# Antibody design against a Streptomyces RelE family toxin

The site on this type II toxin-antitoxin system RelE family toxin from Streptomyces mixes greasy side chains with polar groups and charges, across helices and a connecting turn. An antibody Fv must cover the greasy parts while replacing the hydrogen bonds to water that the polar groups give up. All structures here, and every gain, loss or tie, are computed rather than measured.

Target: MASTPRFTTTAQSALHALSPDVLQRYWTEIQSIAADPYGKGRPLRGIEDPYDRVLSFGDGWIRYSVRPLEEPEVLITDLDWYTL

Starting Fv: VH: EVQLQESGPSLVKPSQTLSLTCSVTGDSITSALWSWIRKFPGNKLEYMGYIDKHGRTSYHPSLKSRISITRDTSKNQYYLQLNSVTTEDTATYYCARGYFEYWGQGTSVTVSS VL: DIVLTQSPATLSVTPGDSVSLSCRASQSVNVFLHWYQQKSHESPRLLIKYATESVSGIPSRFSGSGSGTDFTLSINSVETEDFGMYFCQQFSTDPMTFGGGTKLEIK

In silico complex, binder last:
């Protein structure tokens, strides 16, 4: 069980810069991270830092940190959606 | 802090093109989603369309034949053009950022002969 | 288009009353619904995001509930500055749409 995810100012601004259909896709992925903080994504800097993580999907990514509490806390730190 | 300010004519004749400018300070127009929204007499709000951070647009289907939203990144401005206006286009026009946490103060536009 | 039906159209109350404003969607919008307040001669102000989430700077007497098609904005102990128009807005399905609004007025 995970706490409701929180957003840095950077991440919240990035989320609200997305088109509606992309924003809804991000919301779904963010909820999946909150439901399984260590099972989703991967450590950004490798296994020695399991708390600074990234989830990649399609043309997008989400960076987040996990506080290693009894109920892990998720902080969404950045995200973007790249298309050509 | 982000600020938005609408400008343009307050009176437009039927069949003409309504042109409005939204001037943005405190944020770059290439880093957010930017919308036009209008409020009719009788307190009815209508979403009109947006321009996203990549310059792509989406328009309300009822306006799609008449509306154009553009931007000038060097001036940090974005624009509304609404062609072939009628008196039913009389409204207060707002620009807004994101999913609409920031709004301009609004500009009243009357379409009248 | 998704139709958002707000009820009642007008709600007359005395300061200190607690009230609930309804927004019903013609099809599911999940949690992609925002609530706004608009006072006379002002721009709309975001009150509640994602149906239930608080917004920084908004008094705690405002709260939102619901998901899918049935949504409620609750104001606990209405204050004189709360009178004005309240709108719901969906961003689940293009085009984004607003409800017709509820006018909160002094009794």
């Amino acid at each position: 069980m995970a706490s409701t995810p929180r957003f840095t100012t950077t991440a919240q601004s990035a989320l609200h810069a997305l088109s509606p259909d992309v924003l809804q896709r991000y919301w779904t992925e963010i909820q999946s991270i909150a439901a399984d903080p260590y099972g989703k994504g991967r450590p950004l800097r490798g296994i020695e830092d399991p708390y600074d993580r990234v989830l990649s999907f399609g043309d997008g990514w989400i960076r987040y940190s996990v506080r290693p509490l009894e109920e892990p806390e998720v902080l969404i730190t950045d995200l973007d959606w790249y298309t050509l | 802090e982000v600020q938005l300010q609408e400008s343009g004519p307050s009176l437009v004749k039927p069949s003409q093109t309504l042109s409005l400018t939204c001037s943005v300070t405190g944020d770059s127009i290439t880093s957010a989603l930017w919308s036009w929204i209008r409020k009719f007499p009788g307190n009815k709000l209508e979403y009109m369309g947006y321009i996203d951070k990549h310059g792509r647009t989406s328009y309300h289907p009822s306006l799609k034949s008449r509306i154009s939203i553009t931007r000038d990144t060097s001036k940090n401005q974005y624009y509304l053009q609404l062609n072939s206006v009628t008196t039913e286009d009389t409204a207060t026009y707002y620009c807004a950022r994101g999913y609409f946490e920031y709004w301009g103060q609004g500009t009243s536009v009357t379409v009248s002969s | 288009d998704i139709v958002l039906t707000q009820s009642p159209a007008t709600l007359s109350v005395t300061p200190g009353d607690s009230v609930s404003l309804s927004c019903r969607a013609s099809q599911s919008v999940n949690v992609f619904l925002h609530w706004y307040q608009q006072k006379s001669h002002e721009s709309p102000r975001l009150l509640i995001k994602y149906a239930t989430e608080s917004v920084s700077g908004i008094p705690s007497r405002f709260s939102g509930s619901g998901s899918g098609t049935d949504f409620t904005l609750s104001i606990n102990s209405v204050e004189t500055e709360d009178f004005g128009m309240y709108f719901c807005q969906q961003f689940s399905t293009d085009p984004m749409t607003f409800g017709g609004g509820t006018k909160l007025e002094i009794k």

Numbering is sequential along each chain. Each variant is built on and compared with the template, the best design so far.

Variant 1. Heavy Tyr50 to Gly is predicted to outperform the starting design. The CDR-H2 tyrosine lies against target Pro20, whereas glycine makes no lasting contact and the pose shifts. Heavy Tyr47 now meets Pro20, and heavy Leu33 and His54 hydrogen-bond to the backbones of target His16 and Trp81, respectively. Some packing by heavy Tyr99 and light Val31 and Phe32 is lost. Removing the ring probably lets the heavy chain settle into a better fit. This becomes the template.

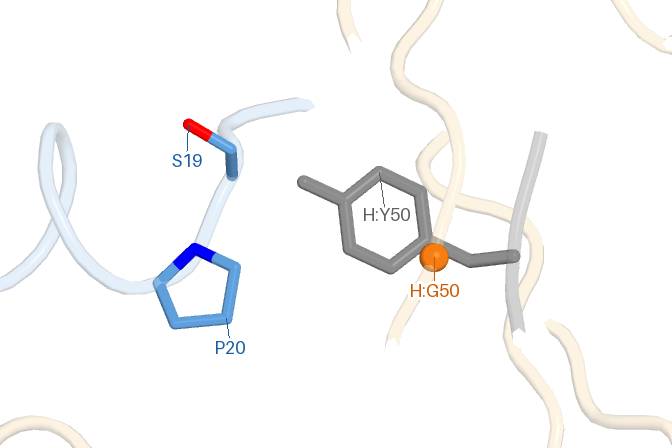
Heavy Tyr50 to Gly near target Ser19 and Pro20, with the old side chain gray, the new residue orange and the target blue. Each close-up shows one of several predicted models, with close polar atoms joined by dashes; the text goes by what most predictions agree on, which may be fewer bonds.

Variant 2. For light Ser92 to Thr, the predicted effect on binding is negative. The CDR-L3 serine only grazes target Gln24 and Trp27, while threonine presses against Trp27. That added contact does not explain the decline, though a branched side chain may suit this loop poorly. The template stays.

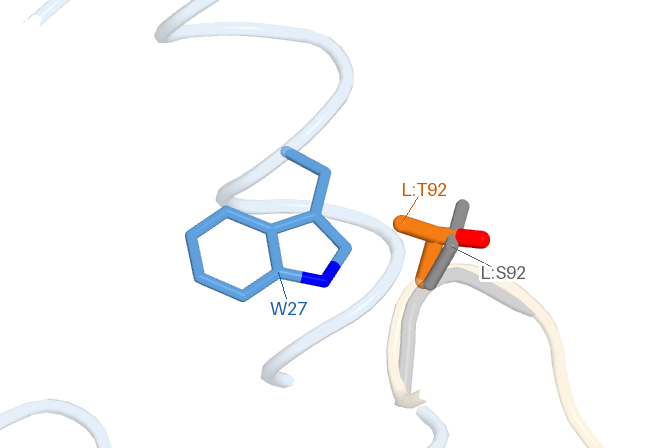
Light Ser92 to Thr beside target Trp27.

Variant 3. With light Glu53 to Gln, the Fv is expected to bind far more weakly than the template. The CDR-L2 glutamate hydrogen-bonds to target Gln12, but glutamine merely brushes target Thr4 and Trp27. Light Val31 and Phe32 gain packing, while the heavy-chain contacts won in variant 1 disappear. Removing the charge may tip the whole Fv into a poorer placement. The mutation is dropped.

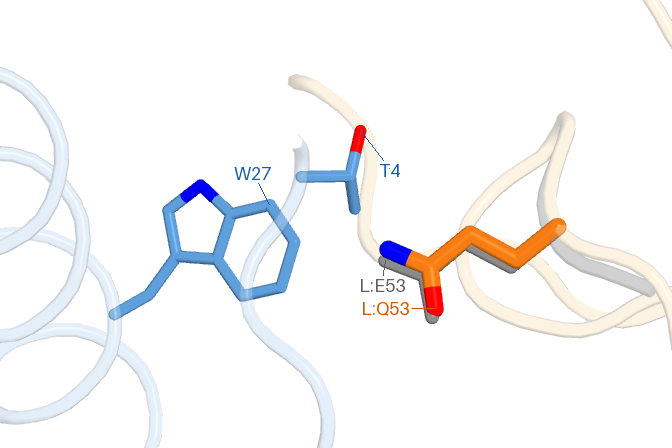
Light Glu53 to Gln near target Thr4 and Trp27, with the old binder laid onto the new pose.

Variant 4. With heavy Arg56 to Ile, heavy Glu101 to Gln, light His34 to Leu and light Phe91 to Gly, predicted binding ends up far worse. In the template, Arg56 hydrogen-bonds to target Ser19 and forms a salt bridge with Asp21. Glu101 hydrogen-bonds to target His16, which His34 skims, and Phe91 lies against target Trp27. The variant has no reliable placement. Lost charge pairing and lost aromatic surface are both plausible causes, and the set is discarded.

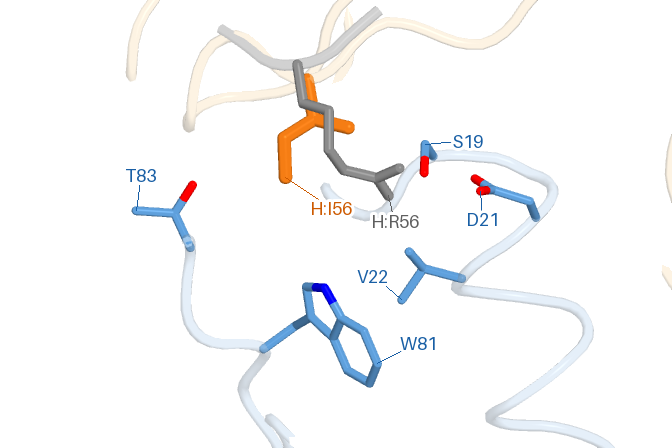
Heavy Arg56 to Ile near target Ser19, Asp21 and Trp81, with the variant laid onto the earlier pose.

Variant 5. Heavy Asp52 to Glu, heavy Tyr99 to His, light Glu53 to Gln and light Met96 to Ile together greatly weaken predicted binding. Asp52 sits at the edge of target Ala17 and Ser19, and Met96 covers target Pro20. Tyr99 rests on target His16 and Leu23 and hydrogen-bonds to the Leu18 backbone. No dependable pose emerges. The Glu53 mutation is already harmful alone, so the others cannot be judged here, and none is kept.

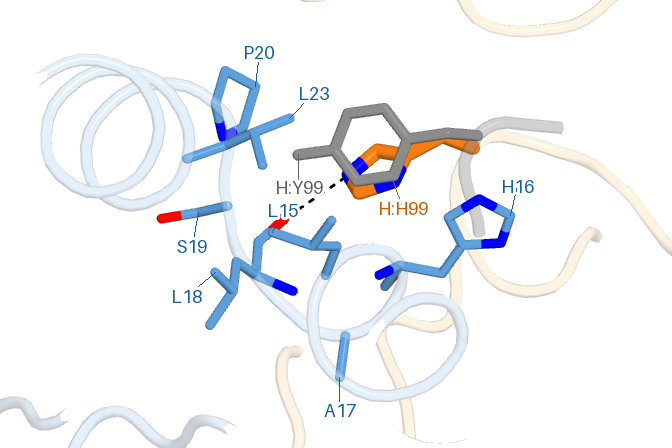
Heavy Tyr99 to His beside target His16, Leu18, Pro20 and Leu23.

Variant 6. Applied to the template, heavy Lys53 to Tyr, light Phe32 to Tyr, light Lys49 to Ser and light Asp94 to Val strongly favor binding in the prediction. Heavy Tyr53 trades a salt bridge with target Asp80 for a hydrogen bond to it. It also lies over target Ala17 and Leu18, hydrogen-bonds to the Trp81 backbone, and pairs its own backbone with that of Ala17. A ring with a polar tip seems well suited to this mixed surface.

Light Val94 keeps the aspartate's contact with target Pro20 and its backbone bond to Gln24, and adds packing on Asp21, where a neutral residue may avoid repulsion. Light Tyr32 stays on target Trp27 but leaves Phe7. Light Ser49 and Glu53 now make no hydrogen bond to target Gln12, so the loss of that bond alone is unlikely to explain variant 3. Credit belongs to the whole set, which becomes the template.

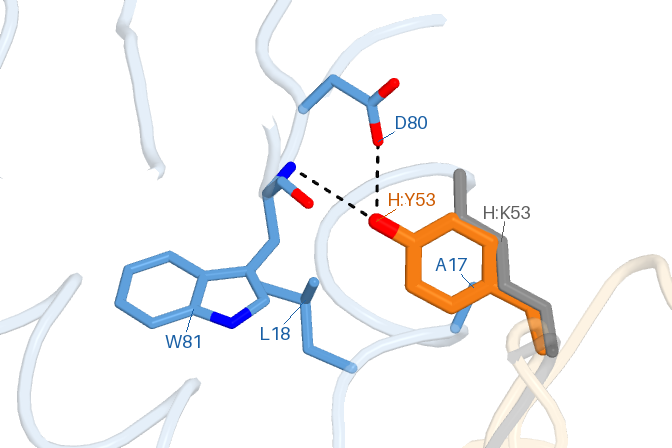
Heavy Lys53 to Tyr among target Ala17, Leu18, Asp80 and Trp81.

Variant 7. Light Tyr50 to Lys is predicted to fall far short of the template. This CDR-L2 ring contacts target Gln12, His16 and Trp27 and hydrogen-bonds to His16. With lysine, the complex cannot be placed with confidence. A flexible, charged chain presumably cannot replace a flat surface among these rings, so tyrosine stays.

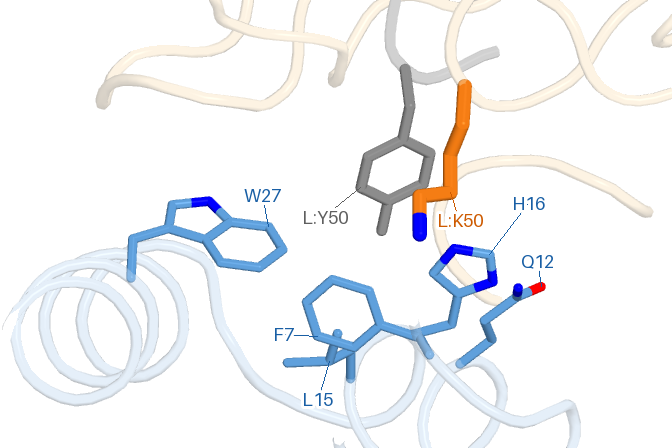
Light Tyr50 to Lys near target Gln12, His16 and Trp27.

Variant 8. For heavy Ser58 to Asp, heavy Glu101 to Lys, light Phe91 to Tyr and light Thr93 to Glu, the computed outlook is strongly negative. Asp58 turns a glancing contact into a close approach to the like-charged target Asp21, and Lys101 gives up the hydrogen bond to target His16. Tyr91 preserves the contacts with target Trp27, and Glu93 leans more on target Gln24. Hydrogen bonds from heavy Tyr53, heavy Tyr99 and light Tyr50 also go missing. The heavy-chain charges are the likeliest causes, though neither is isolated. The set is dropped.

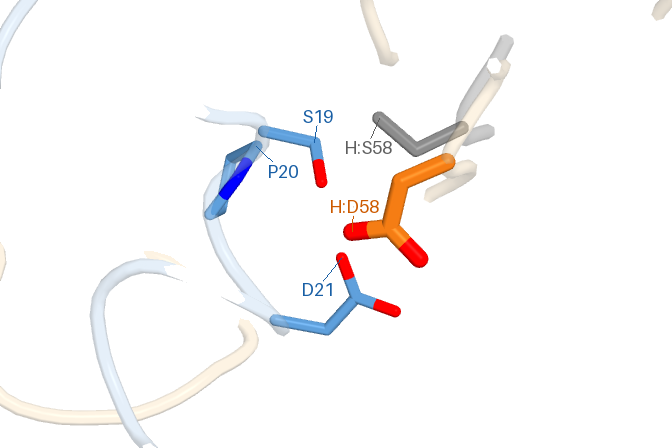
Heavy Ser58 to Asp beside target Ser19, Pro20 and Asp21.

Variant 9. An Fv carrying heavy Gly98 to Gln, heavy Tyr99 to Leu, light Tyr50 to Asp and light Val94 to Ser is expected to bind far more weakly. No credible pose results. The set removes the tyrosines that flank target His16, adds bulk where Gly98 skims it, and replaces the valine on target Pro20. Any of these could contribute, and none is retained.

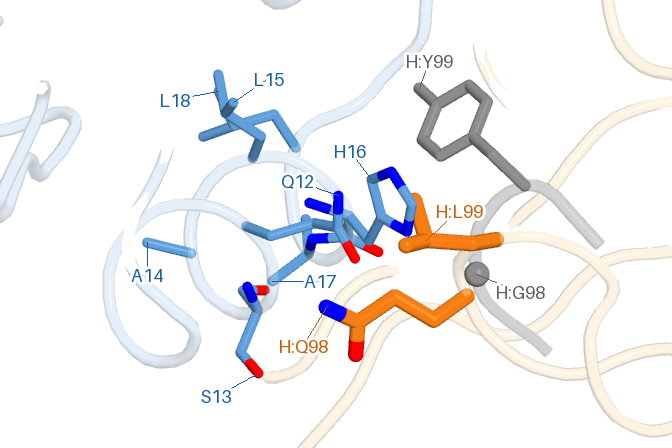
Heavy Tyr99 to Leu and Gly98 to Gln along target Gln12 through Leu18, with the variant laid onto the earlier pose.

Variant 10. With heavy Ala32 to Val, Tyr53 to Gly, His54 to Phe and Tyr99 to Phe, modelled binding ends up much worse. Ala32 lies just within reach of target His16 and Ala17. The other replacements lack the polar side-chain groups that bond to target Asp80 and the backbones of Trp81, Leu18 and Ser19. Their combined loss may be why the pose is uncertain. The template is unchanged.

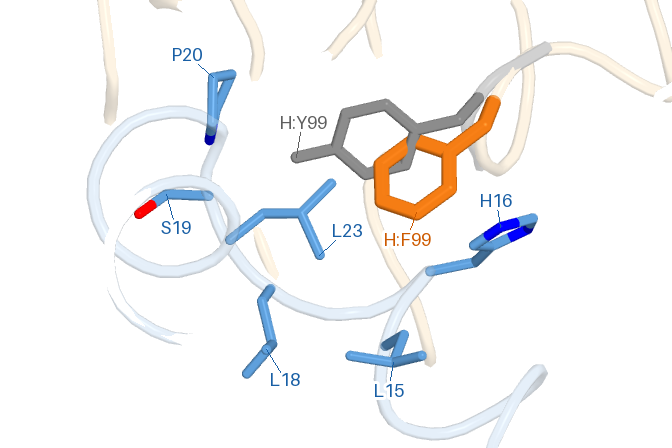
Heavy Tyr99 to Phe near target His16, Leu18, Ser19 and Leu23, with the variant laid onto the earlier pose.

Variant 11. Light Ser92 to Pro sharply weakens predicted binding and leaves no trustworthy pose. Serine has little contact with target Gln24 and Trp27 to lose. Like threonine, proline restricts the backbone, and it may distort the loop that presents light Phe91 and Val94. Serine stays.

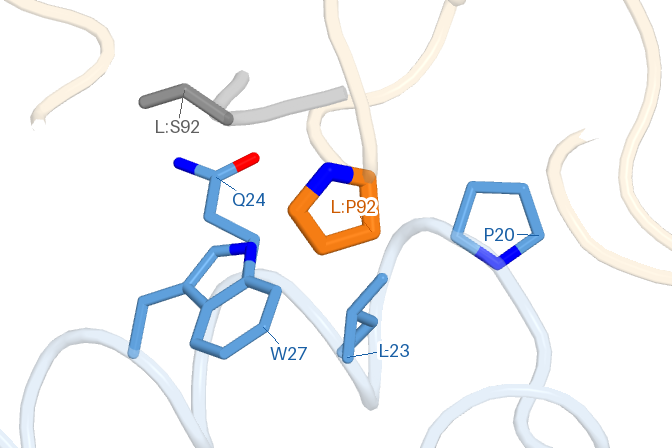
Light Ser92 to Pro near target Gln24 and Trp27, with the variant laid onto the earlier pose.

Variant 12. Light Tyr50 to Asp heavily disfavors binding in the prediction. Aspartate makes only a faint contact with target Gln12, losing the ring's hold on His16 and Trp27. Since lysine also fares badly, the missing tyrosine probably matters more than the sign of the charge. The mutation is discarded.

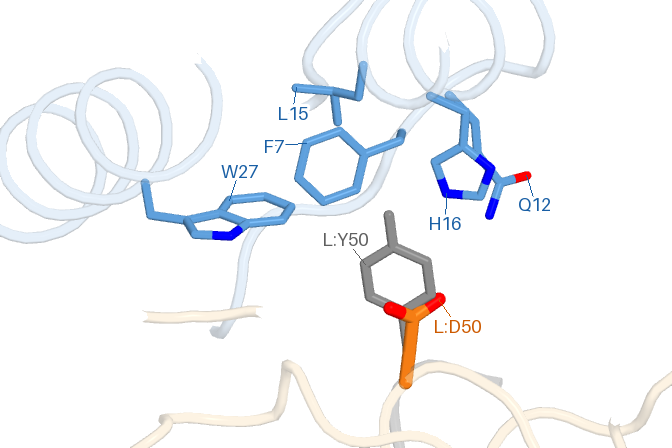
Light Tyr50 to Asp near target Gln12, His16 and Trp27.

Variant 13. Heavy Ser31 to Pro, heavy Tyr99 to Phe, light Tyr50 to Asn and light Val94 to Asp are predicted to underperform the template by a wide margin. Ser31 is peripheral to target Ala17, but the set also removes the Tyr99 hydroxyl and the Tyr50 ring, and returns an acid to the vicinity of target Asp21. The pose is unresolved and the causes cannot be separated. Nothing carries forward.

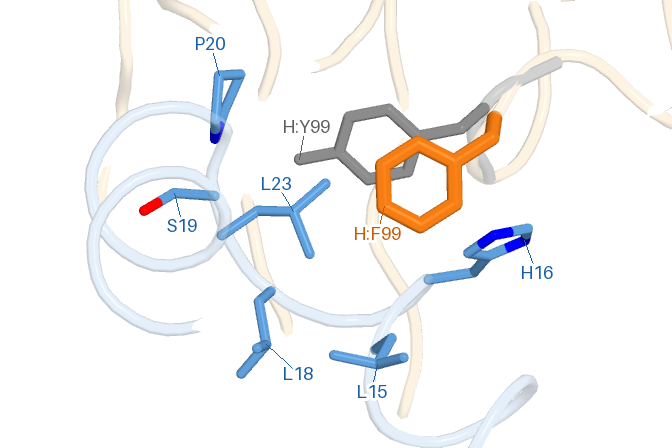
Heavy Tyr99 to Phe beside target Leu18, Ser19 and Pro20, with the variant laid onto the earlier pose.

Variant 14. For heavy His54 to Arg, heavy Gly98 to Asn, light Tyr32 to Phe and light Ser92 to Ala, the predicted effect is a large loss. In the template, His54 bonds to the target Trp81 backbone and Tyr32 rests on target Trp27, while Gly98 and Ser92 make only marginal contacts. Arginine may overreach, or asparagine may crowd target His16, but without a reliable pose both are conjecture. The template stands.

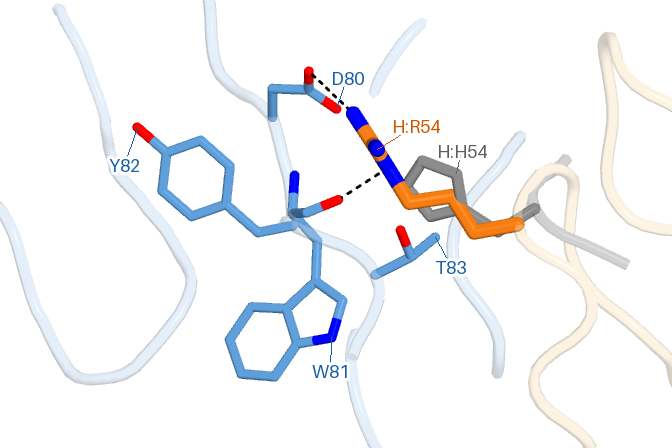
Heavy His54 to Arg near target Asp80, Trp81, Tyr82 and Thr83.

Variant 15. With heavy Tyr99 to His alone, the Fv is expected to bind far more weakly. The CDR-H3 tyrosine spans target His16, Pro20 and Leu23 and hydrogen-bonds to the Leu18 and Ser19 backbone. Histidine gives no convincing pose, probably because it cannot supply the same nonpolar surface and polar reach together. Tyrosine stays.

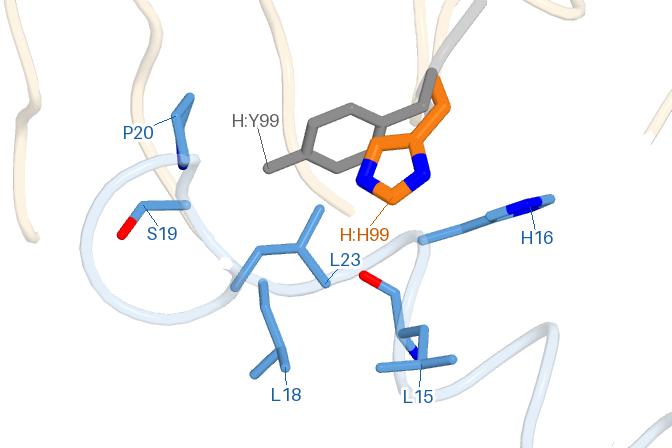
Heavy Tyr99 to His among target His16, Leu18, Ser19, Pro20 and Leu23.

The best design is variant 6, with a confidently modelled interface and predicted binding far better than the start. It carries heavy Gly50 and Tyr53 and light Tyr32, Ser49 and Val94.

Final Fv: VH: EVQLQESGPSLVKPSQTLSLTCSVTGDSITSALWSWIRKFPGNKLEYMGGIDYHGRTSYHPSLKSRISITRDTSKNQYYLQLNSVTTEDTATYYCARGYFEYWGQGTSVTVSS VL: DIVLTQSPATLSVTPGDSVSLSCRASQSVNVYLHWYQQKSHESPRLLISYATESVSGIPSRFSGSGSGTDFTLSINSVETEDFGMYFCQQFSTVPMTFGGGTKLEIK

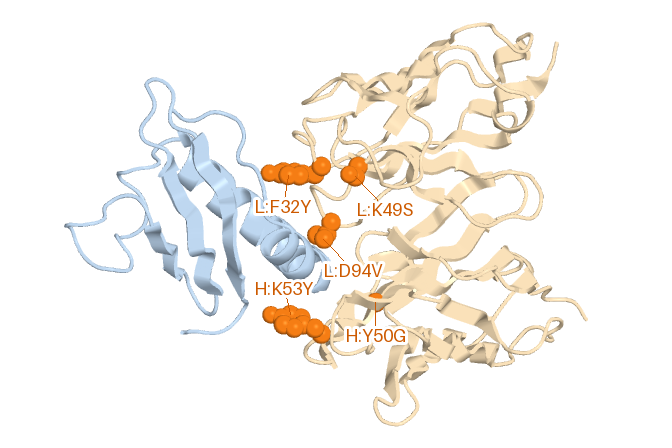
The final complex, with the target pale blue, the binder pale orange and the side chains that differ from the start as orange spheres.

Against this target, the predictions favor tyrosines that both pack and hydrogen-bond. The clearest cases are heavy Tyr99, at the target turn from Leu18 to Pro20, and light Tyr50, against target His16 and Trp27. Heavy Tyr53, bridging target Ala17 and Asp80, fits the pattern, although its support comes from combined mutations.

The favored design also covers target Trp27 with the light Tyr32 and Phe91 rings, and target Pro20 with heavy Leu33 and Tyr47 and light Val94 and Met96. Heavy Glu101 and His54 supply polar partners for target His16 and the Trp81 backbone. The predictions prefer glycine to tyrosine at heavy 50, serine to threonine or proline at light 92, and glutamate to glutamine at light 53. They argue against charges at light 50, histidine at heavy 99 and, more tentatively, acids near target Asp21 or a positive charge at heavy 101.